Client: The target is large ribosomal subunit protein eL33 from the Asgard group: MSNNEVLKGRKGVVTSYRRGKHKQHTNQVLLKFNEIDSRSAASTLIGRRVQWTSPKGNGIQGKIVGLHGNNGVVRASFRRNLPGQAIGTGVKLK

The starting antibody Fv, numbered sequentially along each chain, is: VH: QVQLQESGPGLVKPSETLSLTCAVSGYSISGFAALGWIRQPPGKGLEWIGSIFQGGITLYNPSLKSRVTISVDTSKNQFSLKLSSVTAADTAVYYCAGLLRGPDKEQNWGQGTLVTVSS VL: QSVLTQPPSVSAAPGQKVTISCSGSSSNIGGNYVSWYQQLPGTAPKRLIYDNNKRASGIPDRFSGSKSGTSATLGITGLQTGDEADYYCGTLDSSGSTVFGGGTKLEIK

Computed backbone of the complex, before any changes:
């Protein structure tokens, strides 16, 4: 079974927003995925797509673009800005 | 009104486990975006210990993470901190805090409880 | 250890204004939102400012925040004796990777 198949559907959470390089963007966020607790484990997620789903069921797709720290946290860039209340809400790996 | 209240032993012996509970009243614990623990050694600044999100997903301060466990008991509307293998350096006032969901990003803190690590 | 640097103390008379600085780096303040906290003597901290410059609910507009590059500033105008407290900056707000400044004592003479 491929690593992609093991990780598909893995649940994560939005932990913080990152202010974009130009200070106007909230489309980059920090994510923490279940059972991904180290930098080395988190590195296997680079390049994977993620989906955020609103309470109404509408999805916003993003992509894991980098690591943050040594705790398994990753940085993701979403196609559109997440709403300001997205902290603590769920995401899933694709 | 949302209230958070820390409880637990105020004196812990070196090498033992510090164990604290935060009771939440006036609001469901599952309604928080994040719950966390912060400590403050006497006369010193604030240090974040860790946070827990829905689904049991945790983040811990890297300098403490090998010794820290944060967990939630939704049936009791409480969450807890365990810090193992304590030393005198772990003497501090311990605060619990919660971030409510919503655009105002309201944050609530407990009153704090002093924990002294001493023989 | 704190990578966010604040002056240890500032002082001013009632009615005056003061600013409190918080200096960091591109990896913390430069790339993340900043919050400010007030800690009155003997009490828990209270968040004053979030997202660099937004006031928390119930915070009067004489408290303001700003950020430029890798530094953040808390401004307080119309100082009152009740503003005497310790003030902390923090970044990567409550969502897990939070660091606080060393704190600044505001003295009202």
């Amino acid at each position: 079974m491929s690593n992609n198949e093991v990780l598909k559907g893995r649940k994560g959470v939005v932990t913080s927003y990152r202010r974009g390089k130009h200070k106007q963007h909230t489309n980059q966020v920090l994510l923490k995925f279940n059972e991904i607790d180290s930098r080395s484990a988190a590195s296997t997620l680079i390049g994977r797509r993620v989906q955020w789903t609103s309470p109404k069921g509408n999805g916003i797709q993003g992509k894991i673009v980098g690591l943050h720290g040594n705790n398994g946290v990753v940085r993701a860039s979403f196609r559109r800005n997440l709403p300001g209340q997205a902290i603590g809400t769920g995401v899933k790996l694709k | 009104q949302v209230q958070l209240q820390e409880s637990g032993p105020g004196l812990v012996k070196p090498s033992e486990t510090l164990s604290l509970t935060c009771a939440v009243s006036g609001y469901s614990i599952s309604g928080f975006a994040a719950l966390g623990w912060i400590r403050q050694p006497p006369g010193k600044g604030l240090e974040w210990i860790g946070s827990i999100f829905q689904g049991g997903i945790t983040l811990y301060n890297p300098s403490l993470k090998s010794r820290v466990t944060i967990s939630v008991d939704t049936s009791k509307n409480q969450f807890s901190l365990k810090l193992s293998s304590v030393t005198a350096a772990d003497t501090a006032v311990y605060y619990c805090a919660g971030l409510l969901r919503g655009p105002d990003k309201e944050q609530n803190w407990g009153q704090g409880t002093l924990v002294t690590v001493s023989s | 250890q704190s990578v966010l640097t604040q002056p240890p103390s500032v002082s001013a008379a009632p009615g005056q204004k003061v600013t409190i600085s918080c200096s960091g780096s591109s990896s913390n303040i430069g790339g993340n939102y900043v919050s400010w906290y007030q800690q009155l003597p003997g009490t828990a901290p209270k968040r004053l400012i979030y997202d660099n410059n937004k006031r928390a609910s119930g915070i009067p507009d004489r408290f303001s925040g700003s950020k430029s590059g890798t530094s953040a500033t808390l401004g307080i105008t119309g100082l009152q004796t009740g503003d005497e407290a310790d003030y902390y900056c923090g970044t990567l707000d409550s969502s897990g990777s939070t660091v606080f400044g060393g704190g600044t004592k505001l003295e009202i003479k």

Consultant: Every structure and binding effect here is inferred by computation rather than measured.

Client: What is the verdict on N to H at VL position 52?

Consultant: Neutral, by prediction. Asparagine only grazes target R19, and histidine makes no lasting contact, so little is at stake. The starting sequence remains the working design.

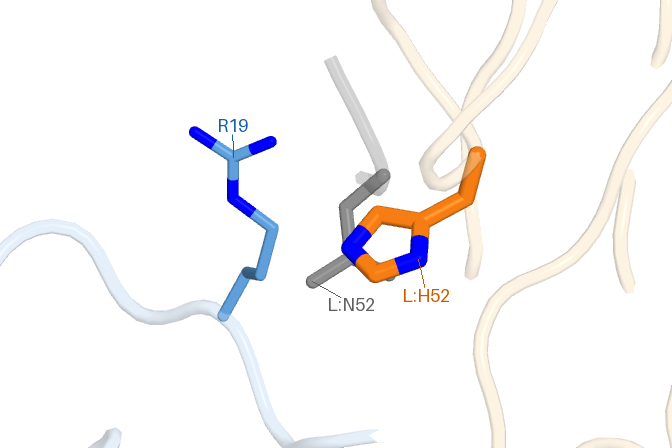
N to H at VL position 52 beside target R19, with the old side chain gray, the new one orange and the target blue. Here and below, any dashes link polar atoms that lie close in one sampled model; only those that persist from model to model count as bonds in the text.

Client: How would you characterise L to I at VH position 59?

Consultant: Predicted binding is impaired. This CDR-H2 leucine rests against target K32, N71 and V73. Isoleucine keeps K32 but trades the others for T15, suggesting that shape matters as well as hydrophobicity. Leucine stays.

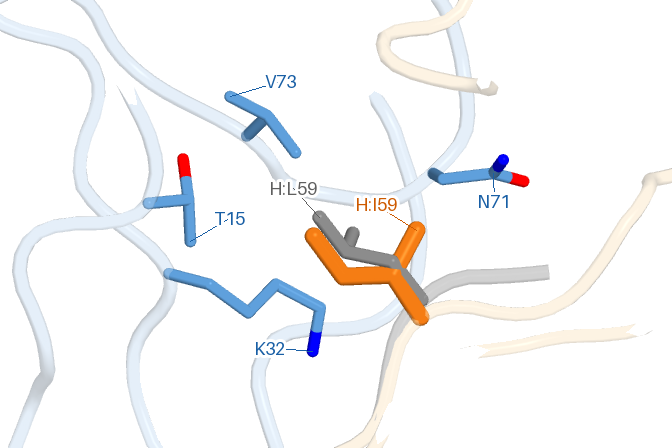
L to I at VH position 59, with target T15, K32, N71 and V73.

Client: Would A to N at VH position 33 be worth keeping?

Consultant: No, predicted binding declines sharply. The CDR-H1 alanine lightly touches target I87 and G88. A larger, polar group may not fit, but this candidate has no reliable pose to confirm that.

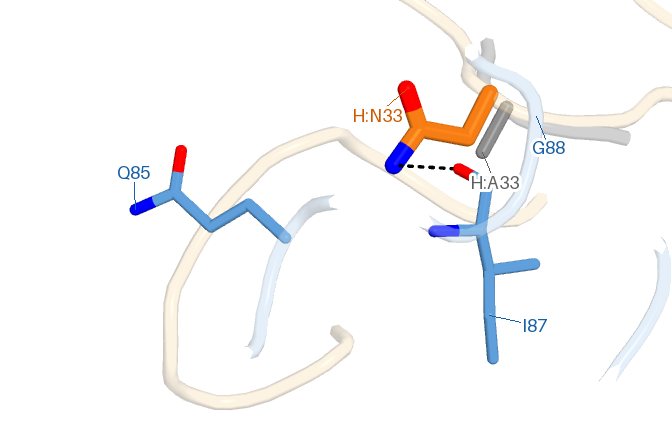
A to N at VH position 33, with target Q85, I87 and G88.

Client: Your verdict on N to I at VL position 52 together with S to N at VL position 95?

Consultant: Beneficial in the predictions, and both enter the working design. Isoleucine turns a glancing contact with target R19 into packing. In CDR-L3, asparagine hydrogen-bonds to the target N70 backbone, where serine had no steady partner. VL N32 also gains a backbone bond with target R19. Neither replacement can be credited alone.

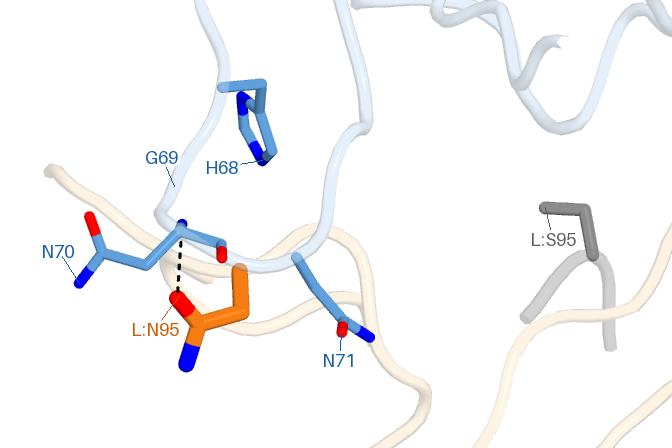
S to N at VL position 95, with the old binder overlaid on the new pose near target H68, G69, N70 and N71.

Client: How does N to F at VL position 32 affect binding?

Consultant: Modelled binding is about unchanged, so asparagine stays. The ring lies against target R18, L30 and H68, but this CDR-L1 position loses its hydrogen bonds to target R18 and R19, and VL N95 loses its bond to target N70. Gains and losses plausibly cancel.

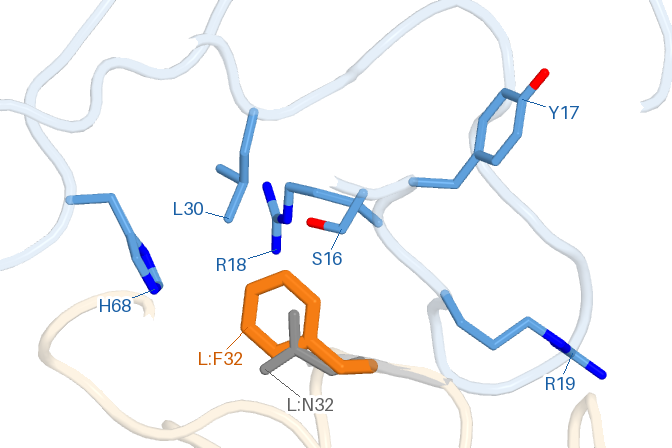
N to F at VL position 32, with target R18, R19, L30 and H68.

Client: Is L to N at VH position 59 worth adopting?

Consultant: No, computed binding declines. Leucine packs against target K32 and V73, which asparagine merely brushes. VH T58 gains a backbone bond to target K32, but the VH Q54 contact with target T89 and the VL N95 bond disappear. Leucine's nonpolar surface seems to suit this patch better.

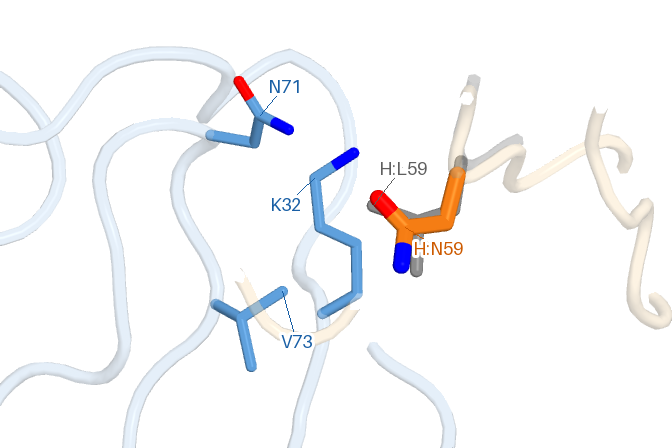
L to N at VH position 59, with target K32, N71 and V73.

Client: What is the verdict on L to I at VL position 92?

Consultant: It is predicted to be beneficial and joins the working design. Both side chains sit against target S16, so the contacts do not explain the gain. Branching nearer the backbone might steady CDR-L3.

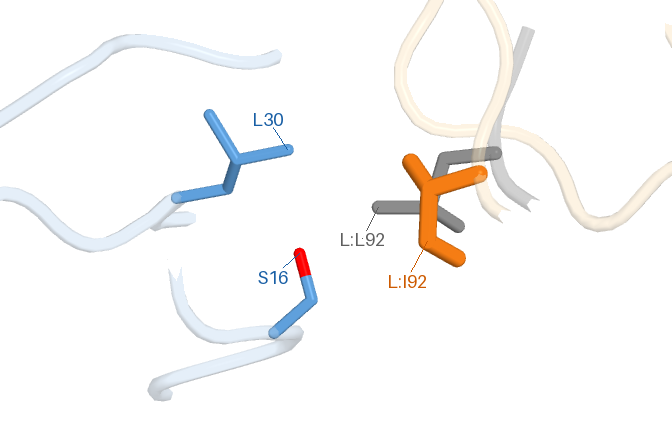
L to I at VL position 92, with target S16 and L30.

Client: How would you describe G to R at VL position 31?

Consultant: Predicted binding is severely impaired, so glycine stays. The backbone bond with target R19 survives, and VL K67 gains a bond to the target G20 backbone. However, the new arginine presses against target R18, and repulsion between their positive charges probably outweighs the added contact.

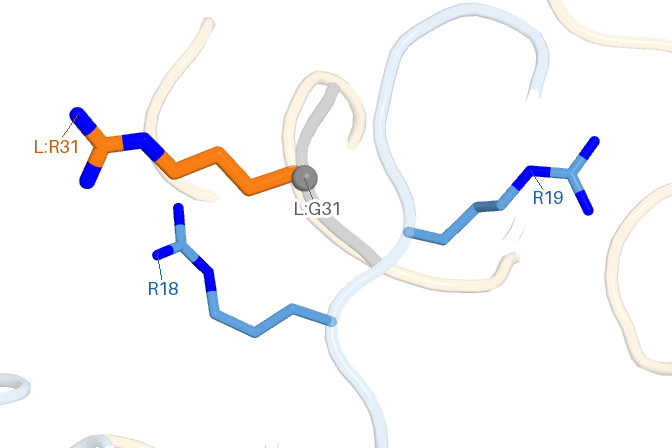
G to R at VL position 31, with target R18 and R19.

Client: Would you keep Y to D at VH position 60?

Consultant: No, binding is expected to decline. Tyrosine's backbone hydrogen-bonds to target N71, whereas aspartate hardly reaches it. VH K65 also loses target N71, and VH L59 loses target V73, so the ring may hold this stretch in position.

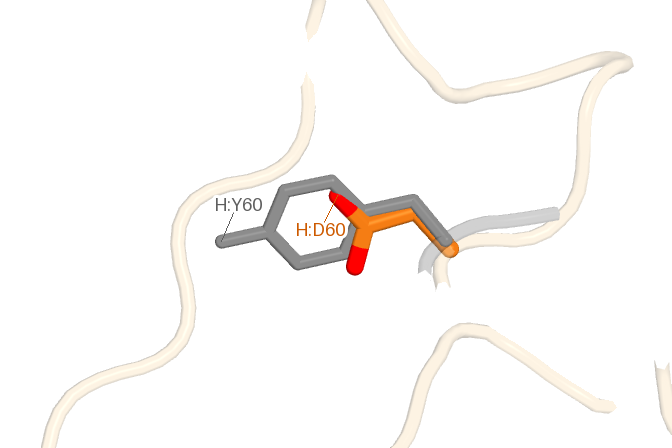
Y to D at VH position 60, with no target residue near enough to draw.

Client: And the verdict on S to G at VL position 94?

Consultant: Beneficial, as modelled, so the working design takes glycine. Both residues form the same backbone-to-backbone hydrogen bond with target G69. No new contact accounts for the gain, though glycine may let CDR-L3 bend with less strain.

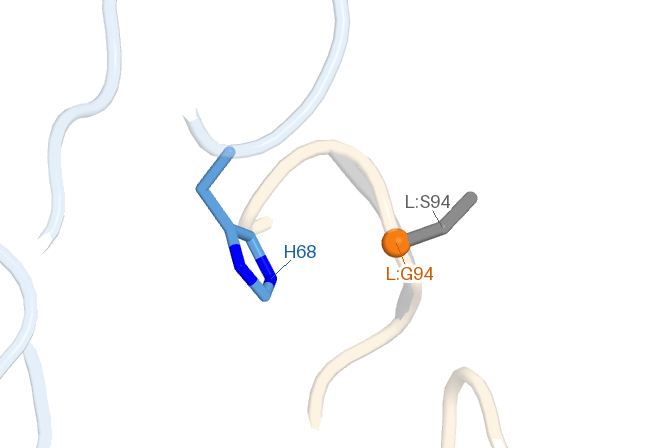
S to G at VL position 94, with target H68.

Client: What happens with T to E at VH position 58 plus D to H at VL position 51?

Consultant: Computed binding is greatly impaired, and neither is kept. Glutamate, like threonine, only skims target K32. Histidine brushes target G84, Q85 and I87, where aspartate had no stable contact. Meanwhile VH R101 loses its bond to target G88, VL G31 its bond to target R18, and VH L59 its packing on target T15. Either replacement could be responsible.

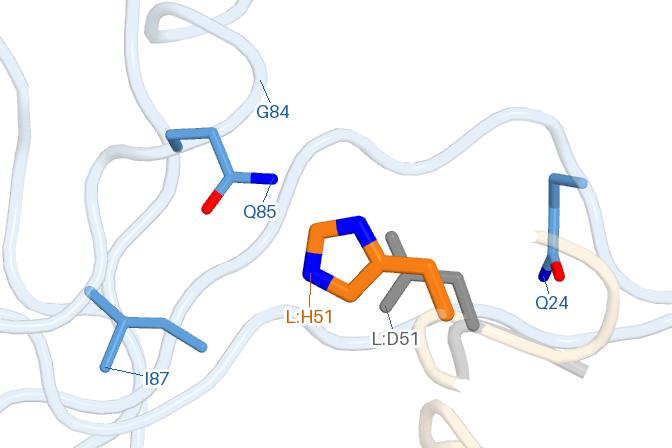
D to H at VL position 51, with target Q24, G84, Q85 and I87.

Client: Would G to Y at VL position 94 be worth keeping?

Consultant: No, predicted binding falls. Tyrosine keeps the bond to target G69, packs there and adds a backbone bond to target H68. Yet VH L59 loses target T15 and VL G31 loses its bond to target R18, so the bulk may shift the wider interface.

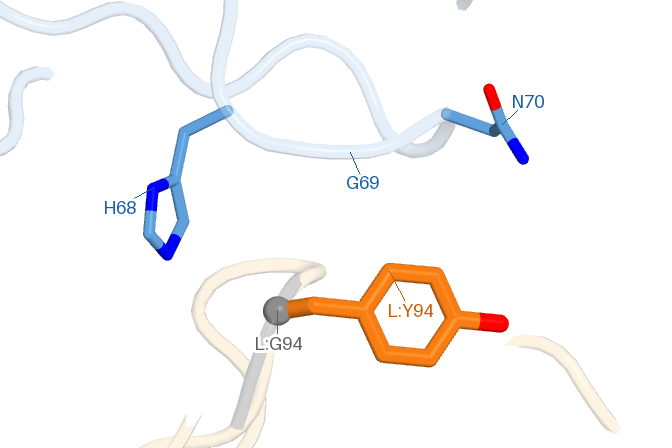
G to Y at VL position 94, with target H68, G69 and N70.

Client: Your verdict on K to R at VL position 54?

Consultant: Neutral in the predictions. This CDR-L2 replacement preserves the charge, and neither side chain steadily touches the target. Lysine stays.

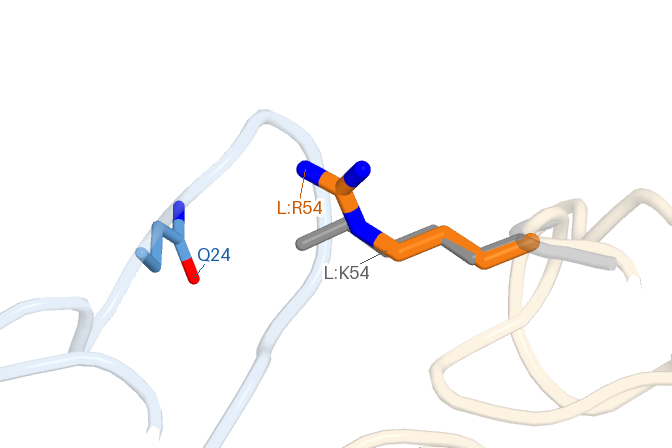
K to R at VL position 54, with target Q24.

Client: How does a candidate with A to L at VH position 33 and G to L at VL position 96 fare?

Consultant: Modelled binding is severely impaired, so both are dropped. VH L33 touches target I87 and G88 as faintly as alanine does, while VL L96 gives up glycine's light contacts with target L30, H68 and V73. Hydrogen bonds to target G88 and R18 go too, as does VH L59's packing on target T15. Crowding is plausible at either site.

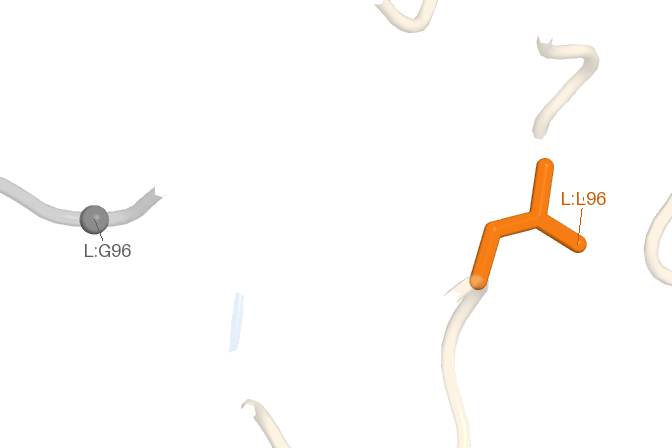
G to L at VL position 96, with the old binder overlaid on the new pose and no target residue near enough to draw.

Client: Is Y to G at VL position 33 worth adopting?

Consultant: Not especially; predicted binding barely changes, and tyrosine stays. Removing the ring sacrifices packing against target Y17, R19 and T26. A new salt bridge from VL D51 to target R19 may compensate, although VL K54 also brings a like charge near that arginine.

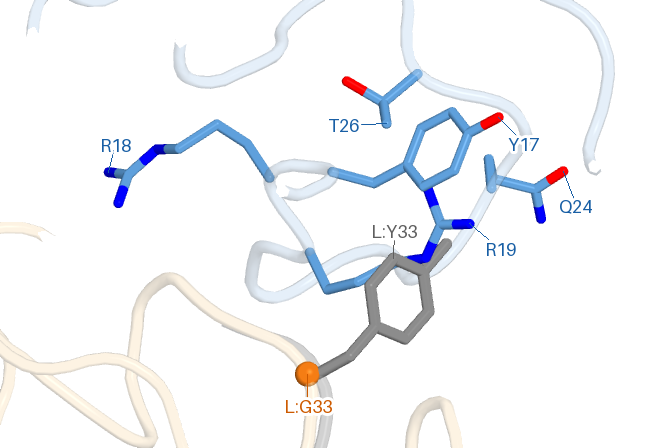
Y to G at VL position 33, with target Y17, R19 and T26.

Client: What is the verdict on N to M at VL position 32?

Consultant: Beneficial by prediction, and it is carried forward. In the working design, asparagine only grazes target Y17, R18 and R19. Methionine packs against target R18 and L30 and bonds backbone to backbone with R19. Its flexibility may permit this combination, which phenylalanine lacks. The gain comes despite losses elsewhere, including VL I52's packing on target R19.

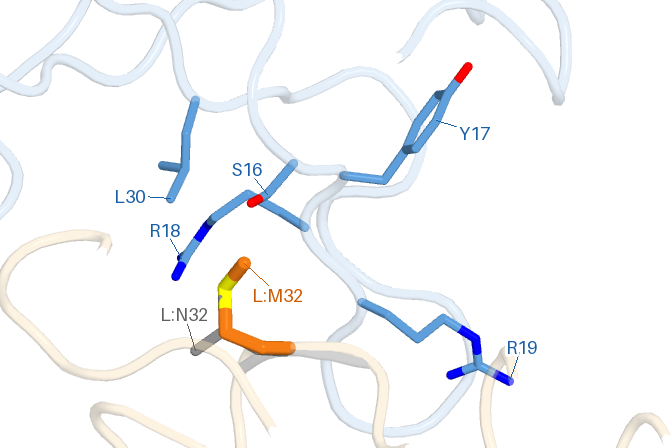
N to M at VL position 32, with target Y17, R18, R19 and L30.

Client: How would you characterise G to D at VL position 96?

Consultant: Computed binding is heavily impaired, so glycine remains. Aspartate exchanges light contacts with target L30, H68 and V73 for a salt bridge to target R75. But VH L59, Y60 and K65 lose their contacts with target V73, N71 and D37, respectively. Accommodating the charge apparently displaces that part of VH.

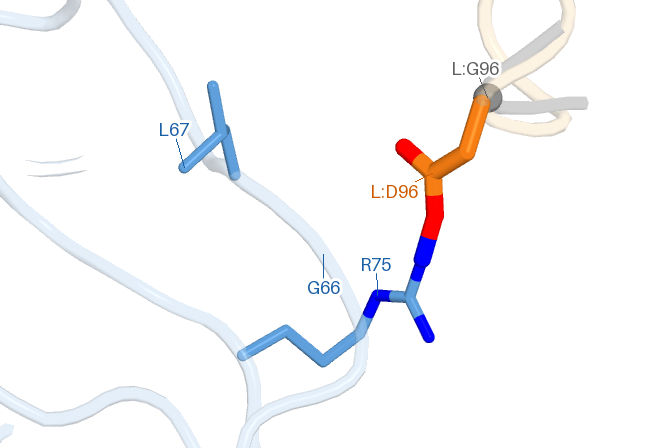
G to D at VL position 96, with the old binder overlaid on the new pose near target G66, L67 and R75.

Client: Would you keep M to Y at VL position 32 with Y to G at VL position 33?

Consultant: No, expected binding declines. VL Y32 lies against target Y17, R18, L30 and H68 but lacks methionine's backbone bond to R19, and VL G33 surrenders the old ring's packing. VH Q54 loses its bond to target G88, though packing on target K11 and R19 appears elsewhere. Glycine alone is neutral beside VL N32, but that different setting cannot settle which replacement costs more here.

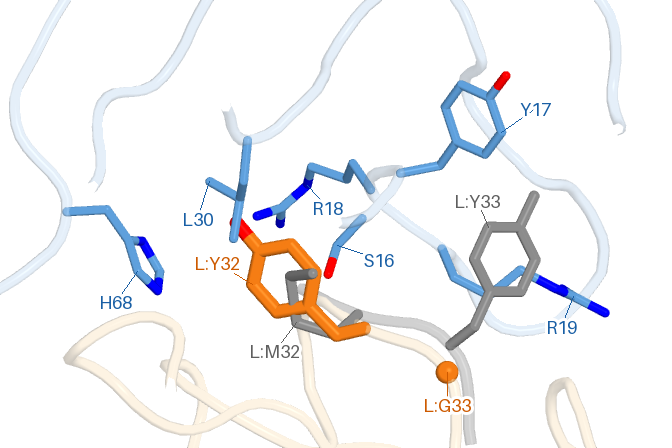
M to Y at VL position 32 and Y to G at VL position 33, with target Y17, R18, R19, L30 and H68.

Client: Which design comes out best overall?

Consultant: The one carrying N to M at position 32, N to I at position 52, L to I at position 92, S to G at position 94 and S to N at position 95, all in VL. It is predicted to bind far better than the start, with a confidently modelled interface: VH: QVQLQESGPGLVKPSETLSLTCAVSGYSISGFAALGWIRQPPGKGLEWIGSIFQGGITLYNPSLKSRVTISVDTSKNQFSLKLSSVTAADTAVYYCAGLLRGPDKEQNWGQGTLVTVSS VL: QSVLTQPPSVSAAPGQKVTISCSGSSSNIGGMYVSWYQQLPGTAPKRLIYDINKRASGIPDRFSGSKSGTSATLGITGLQTGDEADYYCGTIDGNGSTVFGGGTKLEIK

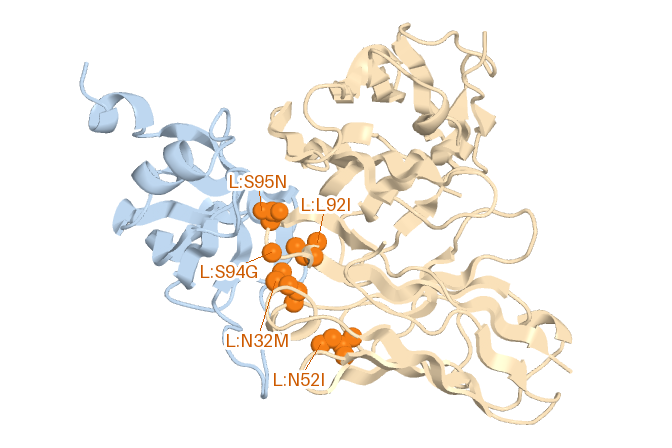
The whole final complex, with the target pale blue, the binder pale orange and the replaced side chains as orange spheres.

Client: So what does this target want from a binder?

Consultant: The predictions favor nonpolar packing surrounded by hydrogen bonds to the target's backbone. VH F53, I57 and L59 cover the target strands around V13, T15, K32 and V73, with leucine preferred at VH position 59. VH Y60 and K65 hold target N71, while VH Q54, R101 and K105 bond to the backbone at target G88 or G84.

In VL, they favor glycine at 31 and flexible, nonpolar methionine at 32, both pairing with the target R19 backbone. The ring at VL position 33 appears dispensable, at least beside asparagine. CDR-L3 does best with branched I92, small G94 and G96, and polar N95 reaching target N70, though VL N95 and I52 are supported only as a pair.

The predictions argue against positive charge beside target R18, aspartate at VH position 60, and larger side chains at VH position 33 or VL positions 94 and 96. Even a new salt bridge can be a poor trade when established contacts are lost elsewhere.